# Nanobody mutations against a Geomicrobium WYL domain-containing protein

The surface that this nanobody covers is made mostly of β-strands, with nonpolar side chains at its center and polar and charged ones around them. It belongs to a WYL domain-containing protein from unclassified Geomicrobium, and the sequence used may be just one domain of that protein.

Target sequence: MLYALRQSLEKRRRVQIIYQAKSGKLTQRDVTVYRLNDVDVIVWCHMKGAVRTLKQTNILAVEDTRSSTS

Starting nanobody (VHH, 123 residues): QVQLQESGGGLVQAGGSLRLSCAASGQTYSIAYAGWFRQAPGKEREFVALIRWSGLRAYYADSVQGRFTISRDNAETTVYLQMNSLKPEDTAVYYCAALAVDPSRDSPSETYWGQGTQVTVSS

This is the structural model for those sequences.
Amino acid sequence: MLYALRQSLEKRRRVQIIYQAKSGKLTQRDVTVYRLNDVDVIVWCHMKGAVRTLKQTNILAVEDTRSSTS
Amino acid sequence: QVQLQESGGGLVQAGGSLRLSCAASGQTYSIAYAGWFRQAPGKEREFVALIRWSGLRAYYADSVQGRFTISRDNAETTVYLQMNSLKPEDTAVYYCAALAVDPSRDSPSETYWGQGTQVTVSS
Repeated sequence: MLYALRQSLEKRRRVQIIYQAKSGKLTQRDVTVYRLNDVDVIVWCHMKGAVRTLKQTNILAVEDTRSSTS
Repeated sequence: QVQLQESGGGLVQAGGSLRLSCAASGQTYSIAYAGWFRQAPGKEREFVALIRWSGLRAYYADSVQGRFTISRDNAETTVYLQMNSLKPEDTAVYYCAALAVDPSRDSPSETYWGQGTQVTVSS
């Protein structure tokens, strides 16, 4: 998981994440990582066209979108 | 609309194994991910495992990695959690969850939960 986030940051790759919001709701988000620290991930949310700060512990899955379609 | 029904919980001794099942029904074509969460008394619900509906890639919490395996049967729309090397700390109510994505809706993603199944691991 952290490897895929780091790859998004370093290579500017779009990734699909599954994120658990505080409400418990699971969300599927198409993002590119701008900044990665120990507790947070700062991303560009492609669907919303906005920057978001996400908690790393709430990221449940990370997929490279190319690998899911080939 | 997706309905989830768990089964397979019970009492098992430490070191034992148990297999949970989660049957999905309704608009199952819309499921993108399914998984398992658990909640012990006095604790918050915690992530256990998640599987991508297409392609079957699986993700696990660190606490269960190497001991638990999530899988699904495409023909039956059923998600399984094989739990091996069980510990008393695994005692919890286990909930099945599904993330459904349907872009034709006003709310294009929805989360569905089952009612839970009790797993008790005795020492």

Numbering is sequential along each chain and follows no antibody scheme. All structures are computed, and every change in binding reflects how a structure prediction model rates the interface, with nothing measured. A script chooses the mutations, all in the binder. Each candidate is built on and compared with the best design so far, called the reference.

In the starting model, binder Tyr33, Leu50 and Leu99 gather around target Ile18, and Leu99 also reaches target Leu26. The binder's framework contributes Phe37, against target Leu26 and Leu60, and Phe47, against Leu60. On one side, CDR2 meets target Ala61, Val62 and Glu63. On the other, CDR3 runs along target Lys25 and Leu26.

## CDR2 and the target strand carrying Glu63

The first candidate, R52L, is expected to reduce affinity sharply. Binder Arg52 lies against target Glu63 and forms a salt bridge with it. With leucine there, the model cannot place the nanobody reliably, so no new contacts can be read. A likely reason is that leucine offers the carboxylate neither a charge partner nor a hydrogen bond.

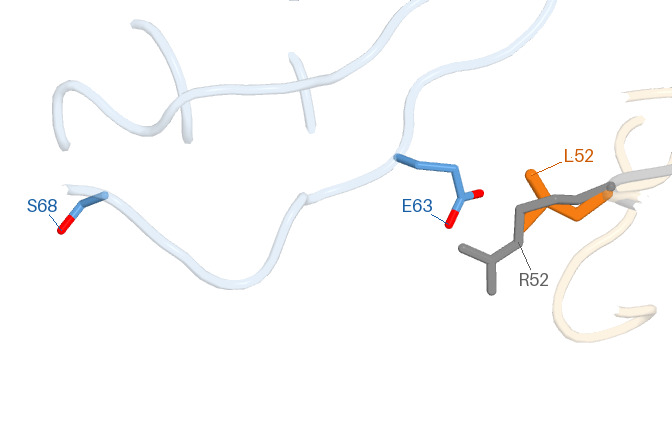
R52L near target Glu63 and Ser68, with the old side chain in gray, the new one in orange and target residues in blue. Each close-up shows one of several predicted models, with close polar atoms joined by dashes; the description keeps to bonds found in a majority of the models.

Y59F scores about level with the reference and is not kept. Binder Tyr59 rests on target Ala61 and hydrogen bonds to Glu63 and the backbone of Val62. Phenylalanine loses those bonds but lies against both Ala61 and Glu63, while binder Tyr33 gains a hydrogen bond to Glu63. The hydroxyl seems dispensable, perhaps because Tyr33 compensates.

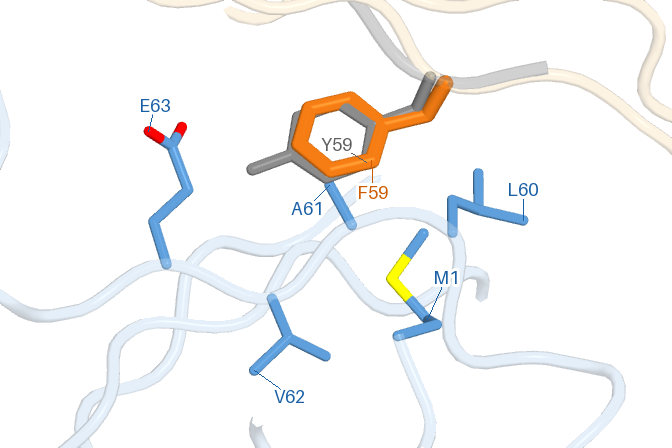
Y59F beside target Met1 and Leu60 through Glu63.

With Y59R, predicted affinity decreases. Arginine could in principle pair with target Glu63, but the tyrosine's contacts give way to an uncertain binding mode. A flexible, charged chain may be a poor substitute for a flat ring over target Ala61.

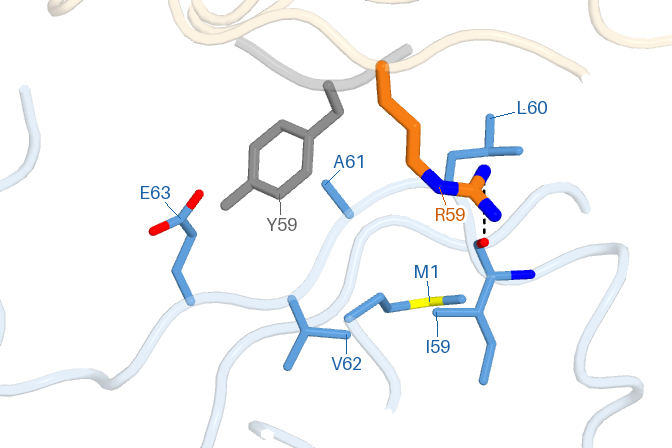
Y59R beside target Met1 and Ile59 through Glu63.

L50A+S109N scores far below the reference. Binder Leu50 sits against target Ile18, whereas Ser109, in CDR3, only grazes target Lys25. The candidate yields no dependable complex. Shortening the leucine plausibly leaves a gap in the nonpolar center, although the two mutations cannot be judged separately.

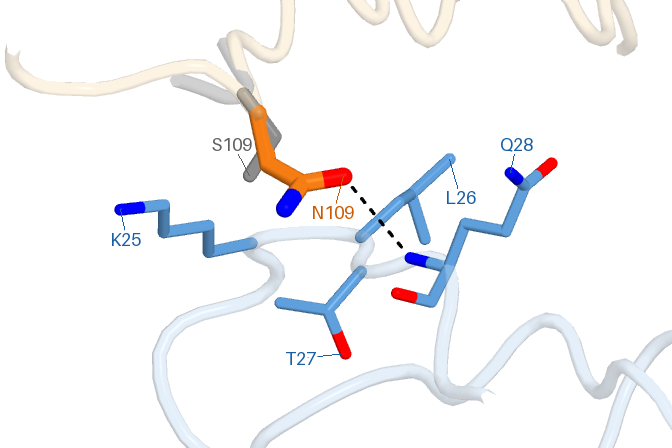
S109N beside target Lys25, Leu26, Thr27 and Gln28.

Y59D is expected to reduce affinity greatly. It removes the ring that covers target Ala61 and puts a negative charge near target Glu63. Either could be responsible, and the predicted placement is too uncertain to distinguish them.

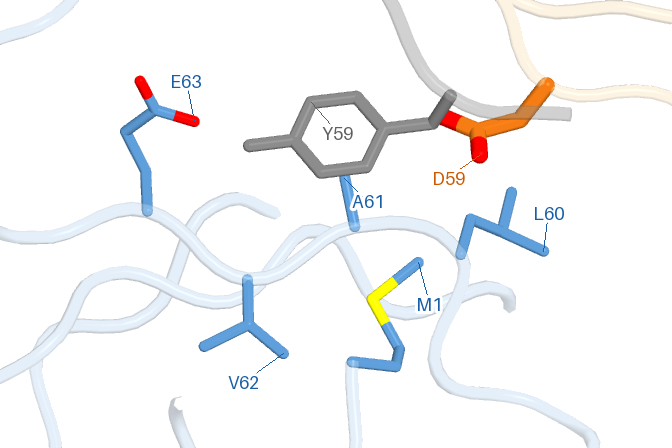
Y59D with target Met1, Leu60, Ala61, Val62 and Glu63.

Y59I is also far inferior by the score. Isoleucine is nonpolar like phenylalanine, yet the model finds no trustworthy arrangement to replace the tyrosine's hold on target Ala61, Val62 and Glu63. Together, the substitutions at binder position 59 suggest that the site needs the reach and flat face of an aromatic ring, beyond simple hydrophobicity.

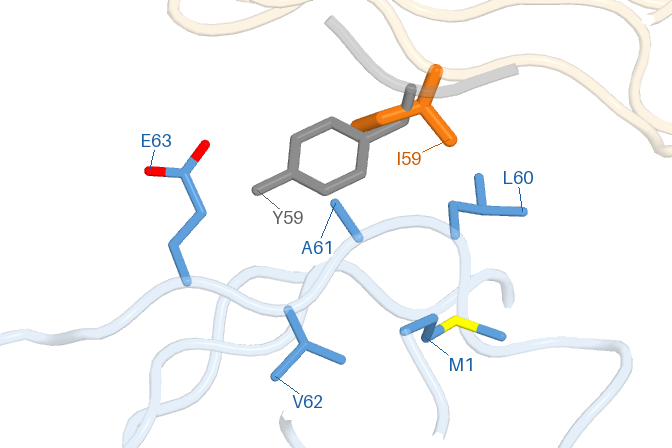
Y59I next to target Met1 and the stretch from Leu60 to Glu63.

## CDR2 and CDR3 on either side of the nonpolar patch

Predicted affinity increases with R52N+S54R+P103R+S109D, which becomes the reference. Binder Asn52 stays against target Glu63, replacing the salt bridge with a hydrogen bond, and binder Tyr33 now bonds to Glu63 too. Position 54 has no stable contact before or after. In CDR3, Arg103 lightly brushes target Gln28, where the proline touched nothing consistently. Asp109 exchanges the serine's faint contact with target Lys25 for a hydrogen bond to the Gln28 backbone.

No single mutation can take the credit. The candidate does show that the model can do without a positive charge at position 52, possibly because asparagine, unlike leucine, still donates a hydrogen bond.

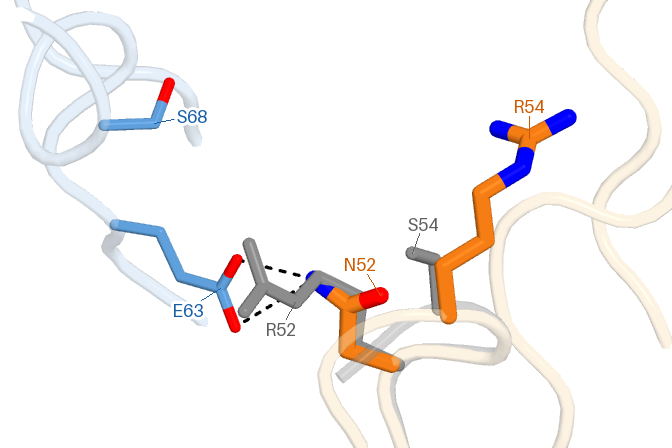
R52N and S54R with target Glu63 and Ser68.

V101A+R103E+D109N+T111D scores below this new reference. Binder Val101 lies against target Gln28, and alanine no longer holds that contact. Glu103 loses the arginine's light touch on Gln28, and Asn109 gives up the bond to its backbone, merely skimming target Lys25. Asp111 keeps the threonine's contacts with Lys25 and Leu26, including the hydrogen bond to the Leu26 backbone, and adds a salt bridge to Lys25. Binder Trp113 also meets Leu26. These gains apparently fail to offset the release of Gln28, though no mutation is isolated.

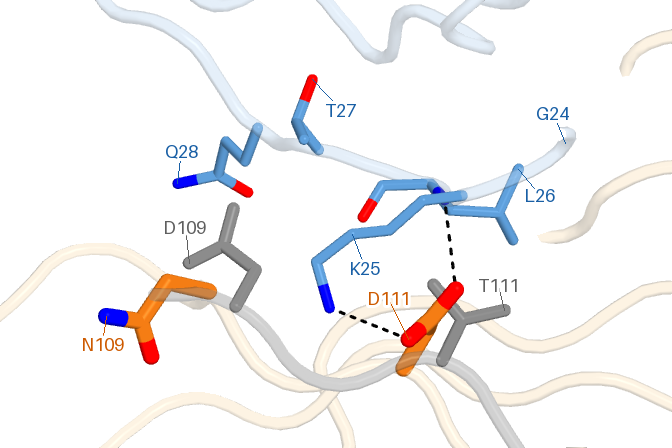
T111D and D109N along target Gly24 through Gln28.

G55S is expected to enhance affinity and is carried forward. Binder Gly55 has no lasting contact, and the serine only just reaches target Glu63. Binder Asn52 keeps its hydrogen bond to Glu63 but no longer sits as snugly against it. These small shifts hardly explain the gain; serine may restrict a loop that glycine leaves flexible.

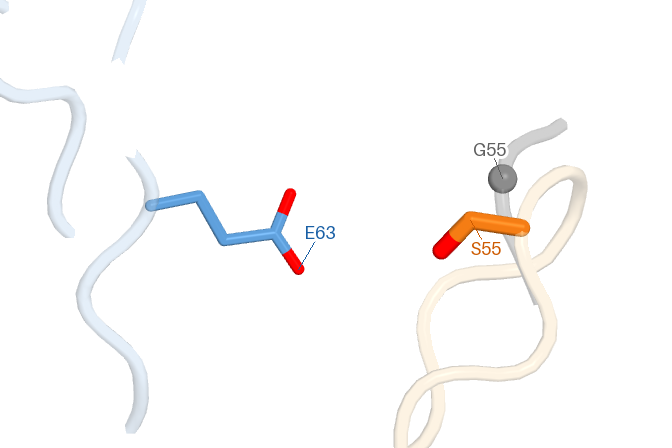
G55S near target Glu63.

N52D brings a large decrease in predicted affinity. Binder Asn52 hydrogen bonds to target Glu63, and with aspartate the model no longer settles on a binding mode. The two side chains are nearly the same shape, but aspartate swaps a donor for a negative charge facing another carboxylate. Arginine and asparagine can both donate hydrogen bonds, while leucine and ionized aspartate cannot, so donation is probably what this position needs.

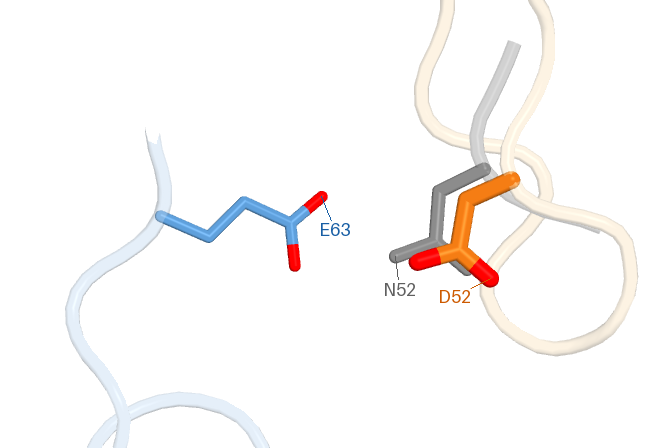
N52D near target Glu63.

D109F is inferior to the reference by the score. Binder Asp109 has only a marginal contact with target Gln28 in the current model, whereas phenylalanine presses against target Ile18, Thr27 and Gln28. Binder Tyr33 also moves against Glu63. However, binder Leu99 loses Ile18, and Thr111 loses both its side-by-side contact with target Leu26 and its bond to that residue's backbone. The ring seems to win its place by displacing more useful interactions.

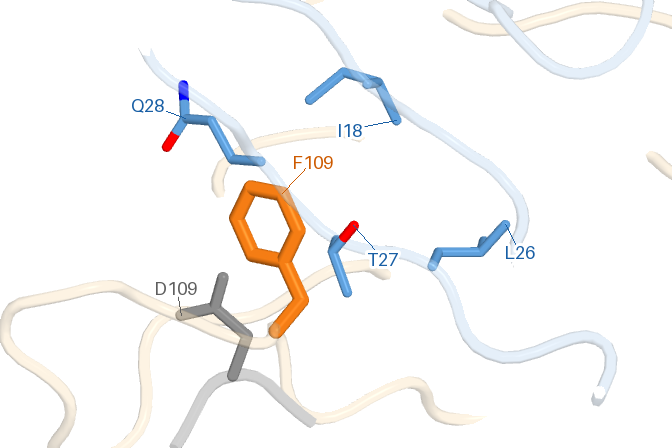
D109F among target Ile18, Leu26, Thr27 and Gln28.

## The loop periphery and the center of the interface

A58P+D106R scores above the reference and replaces it. Neither binder position has a persistent target contact, before or after, so contacts do not explain the result. Proline might stiffen the end of CDR2, and the charge reversal might alter CDR3's shape or electrostatics, but their effects are not separated.

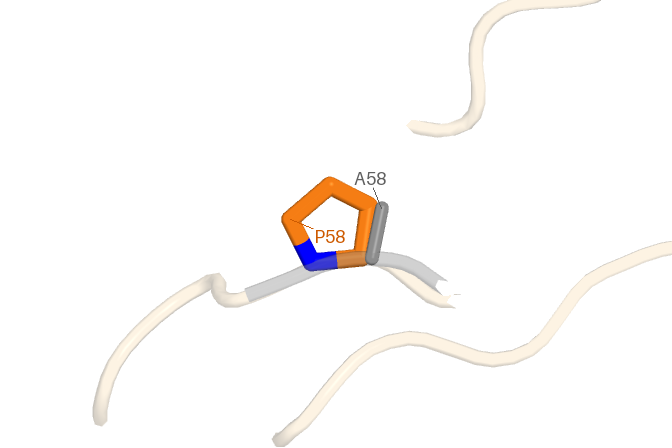
A58P, with no target residue close enough to be drawn.

Predicted affinity decreases steeply with L50F+Y59R+L99V+D109N. In the reference, binder Leu50 and Leu99 flank target Ile18, with Leu99 also covering Leu26. Tyr59 engages target Ala61, Val62 and Glu63, and Asp109 again bonds to the target Gln28 backbone. The candidate alters all of these and has no reliable placement. Y59R already lowered the score alone in the starting design and probably contributes. Enlarging one central leucine and shortening the other may also spoil the fit.

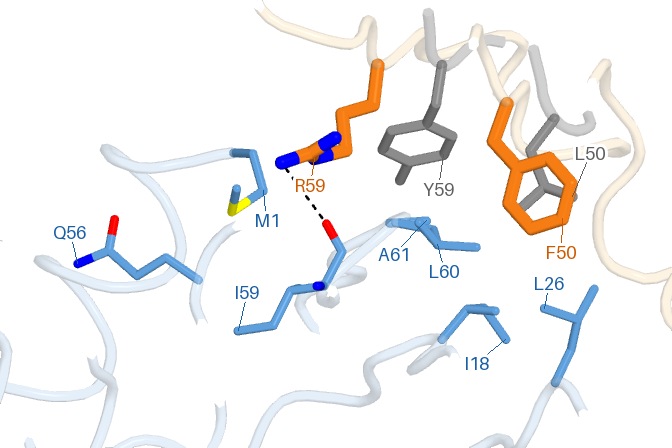
Y59R and L50F with target Met1, Ile18, Leu26, Gln56, Ile59, Leu60 and Ala61.

R54S+S55G+R103P+R106S, which returns four positions to their starting residues, is expected to reduce affinity. Binder Arg103, which now rests on target Ser70, loses that contact as proline, and position 55 loses its slight touch on target Glu63. Positions 54 and 106 stay without regular contacts. The result agrees with the earlier predicted gain from G55S alone, so it does not establish that any of the arginines is needed.

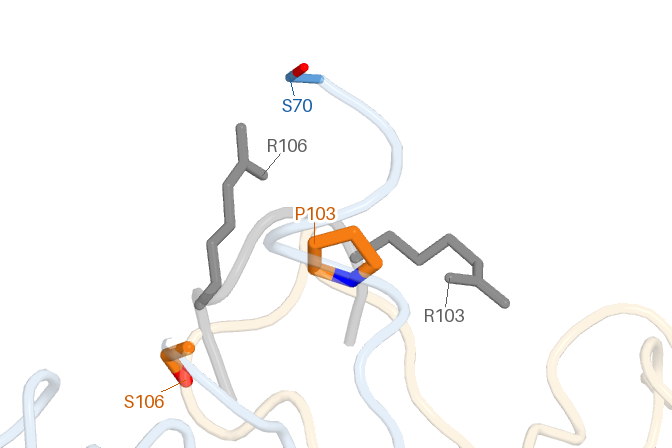
R103P and R106S with target Ser70.

T111W scores below the reference. Binder Thr111 lies against target Leu26 and hydrogen bonds to its backbone. Tryptophan covers Ile18 and Leu26, and binder Trp113 also reaches Leu26, but the hydrogen bond is gone. Binder Leu99 loses both Ile18 and Leu26, and Asp109 loses its bond to target Gln28. As with D109F, a bulky ring appears to crowd out the existing CDR3 contacts. The smaller aspartate tried earlier at position 111 preserved the backbone bond.

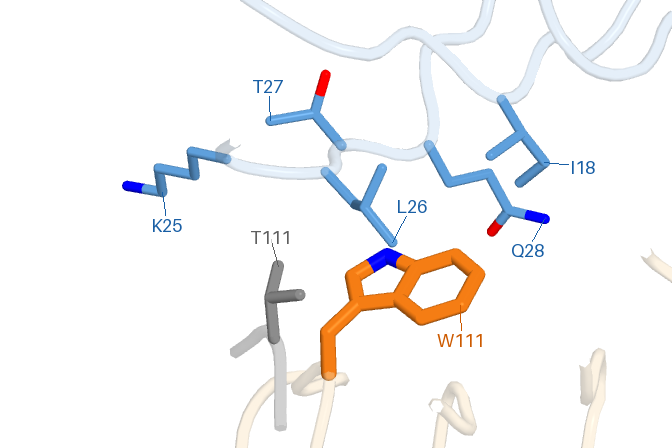
T111W beside target Ile18 and Lys25 through Gln28.

Y29D leaves predicted affinity essentially unchanged, and the reference stands. This CDR1 position makes no sustained target contact as either tyrosine or aspartate, which probably explains why such a large chemical change matters so little.

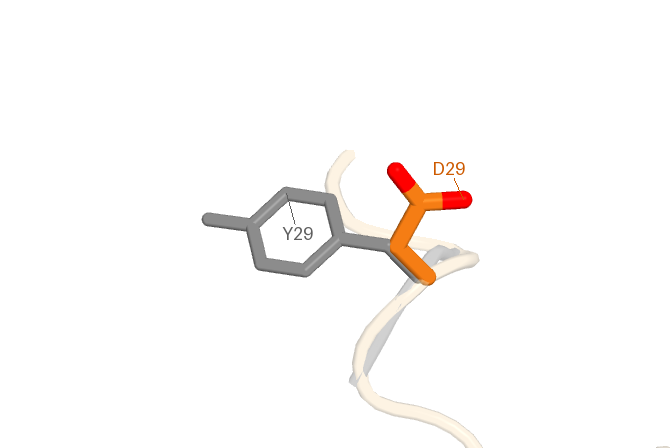
Y29D, which has no target residue near enough to show.

## The resulting complex

The best design overall is the reference established by A58P+D106R. Relative to the start, it carries R52N+S54R+G55S+A58P+P103R+D106R+S109D. Its predicted affinity is much higher than that of the starting nanobody, although the modelled interface is only moderately confident.

Final sequence: QVQLQESGGGLVQAGGSLRLSCAASGQTYSIAYAGWFRQAPGKEREFVALINWRSLRPYYADSVQGRFTISRDNAETTVYLQMNSLKPEDTAVYYCAALAVDRSRRSPDETYWGQGTQVTVSS

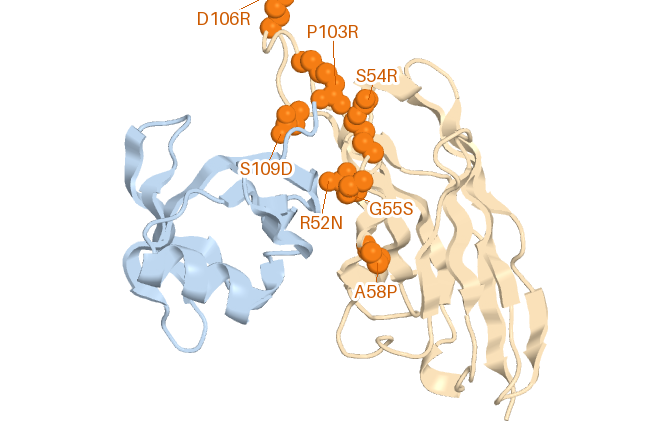
The whole final complex, with the target in pale blue, the binder in pale orange and side chains that differ from the start as orange spheres.

## What the predictions favor on this surface

The predictions favor nonpolar cover of target Ile18, Leu26 and Leu60, supplied by binder Tyr33, Phe37, Phe47, Leu50 and Leu99. Both leucines appear worth keeping, though they were changed only alongside other residues. Tyr33 and the two phenylalanines were never varied.

Around target Glu63, the model prefers hydrogen bond donors: asparagine or arginine at binder position 52, supported by Tyr33 and with serine nearby at 55. Binder position 59 calls for an aromatic ring over target Ala61, either tyrosine or phenylalanine. Leucine or aspartate at 52, and arginine, aspartate or isoleucine at 59, are disfavored.

Along the target strand from Lys25 to Gln28, the favored arrangement uses compact polar residues, with binder Thr111 and Asp109 bonding to the backbone and Val101 resting on Gln28. Large aromatics at 109 or 111 are best avoided, since their new contacts come at the expense of existing ones. Away from the target, Pro58 and Arg106 are favored as a pair for reasons the contacts do not reveal.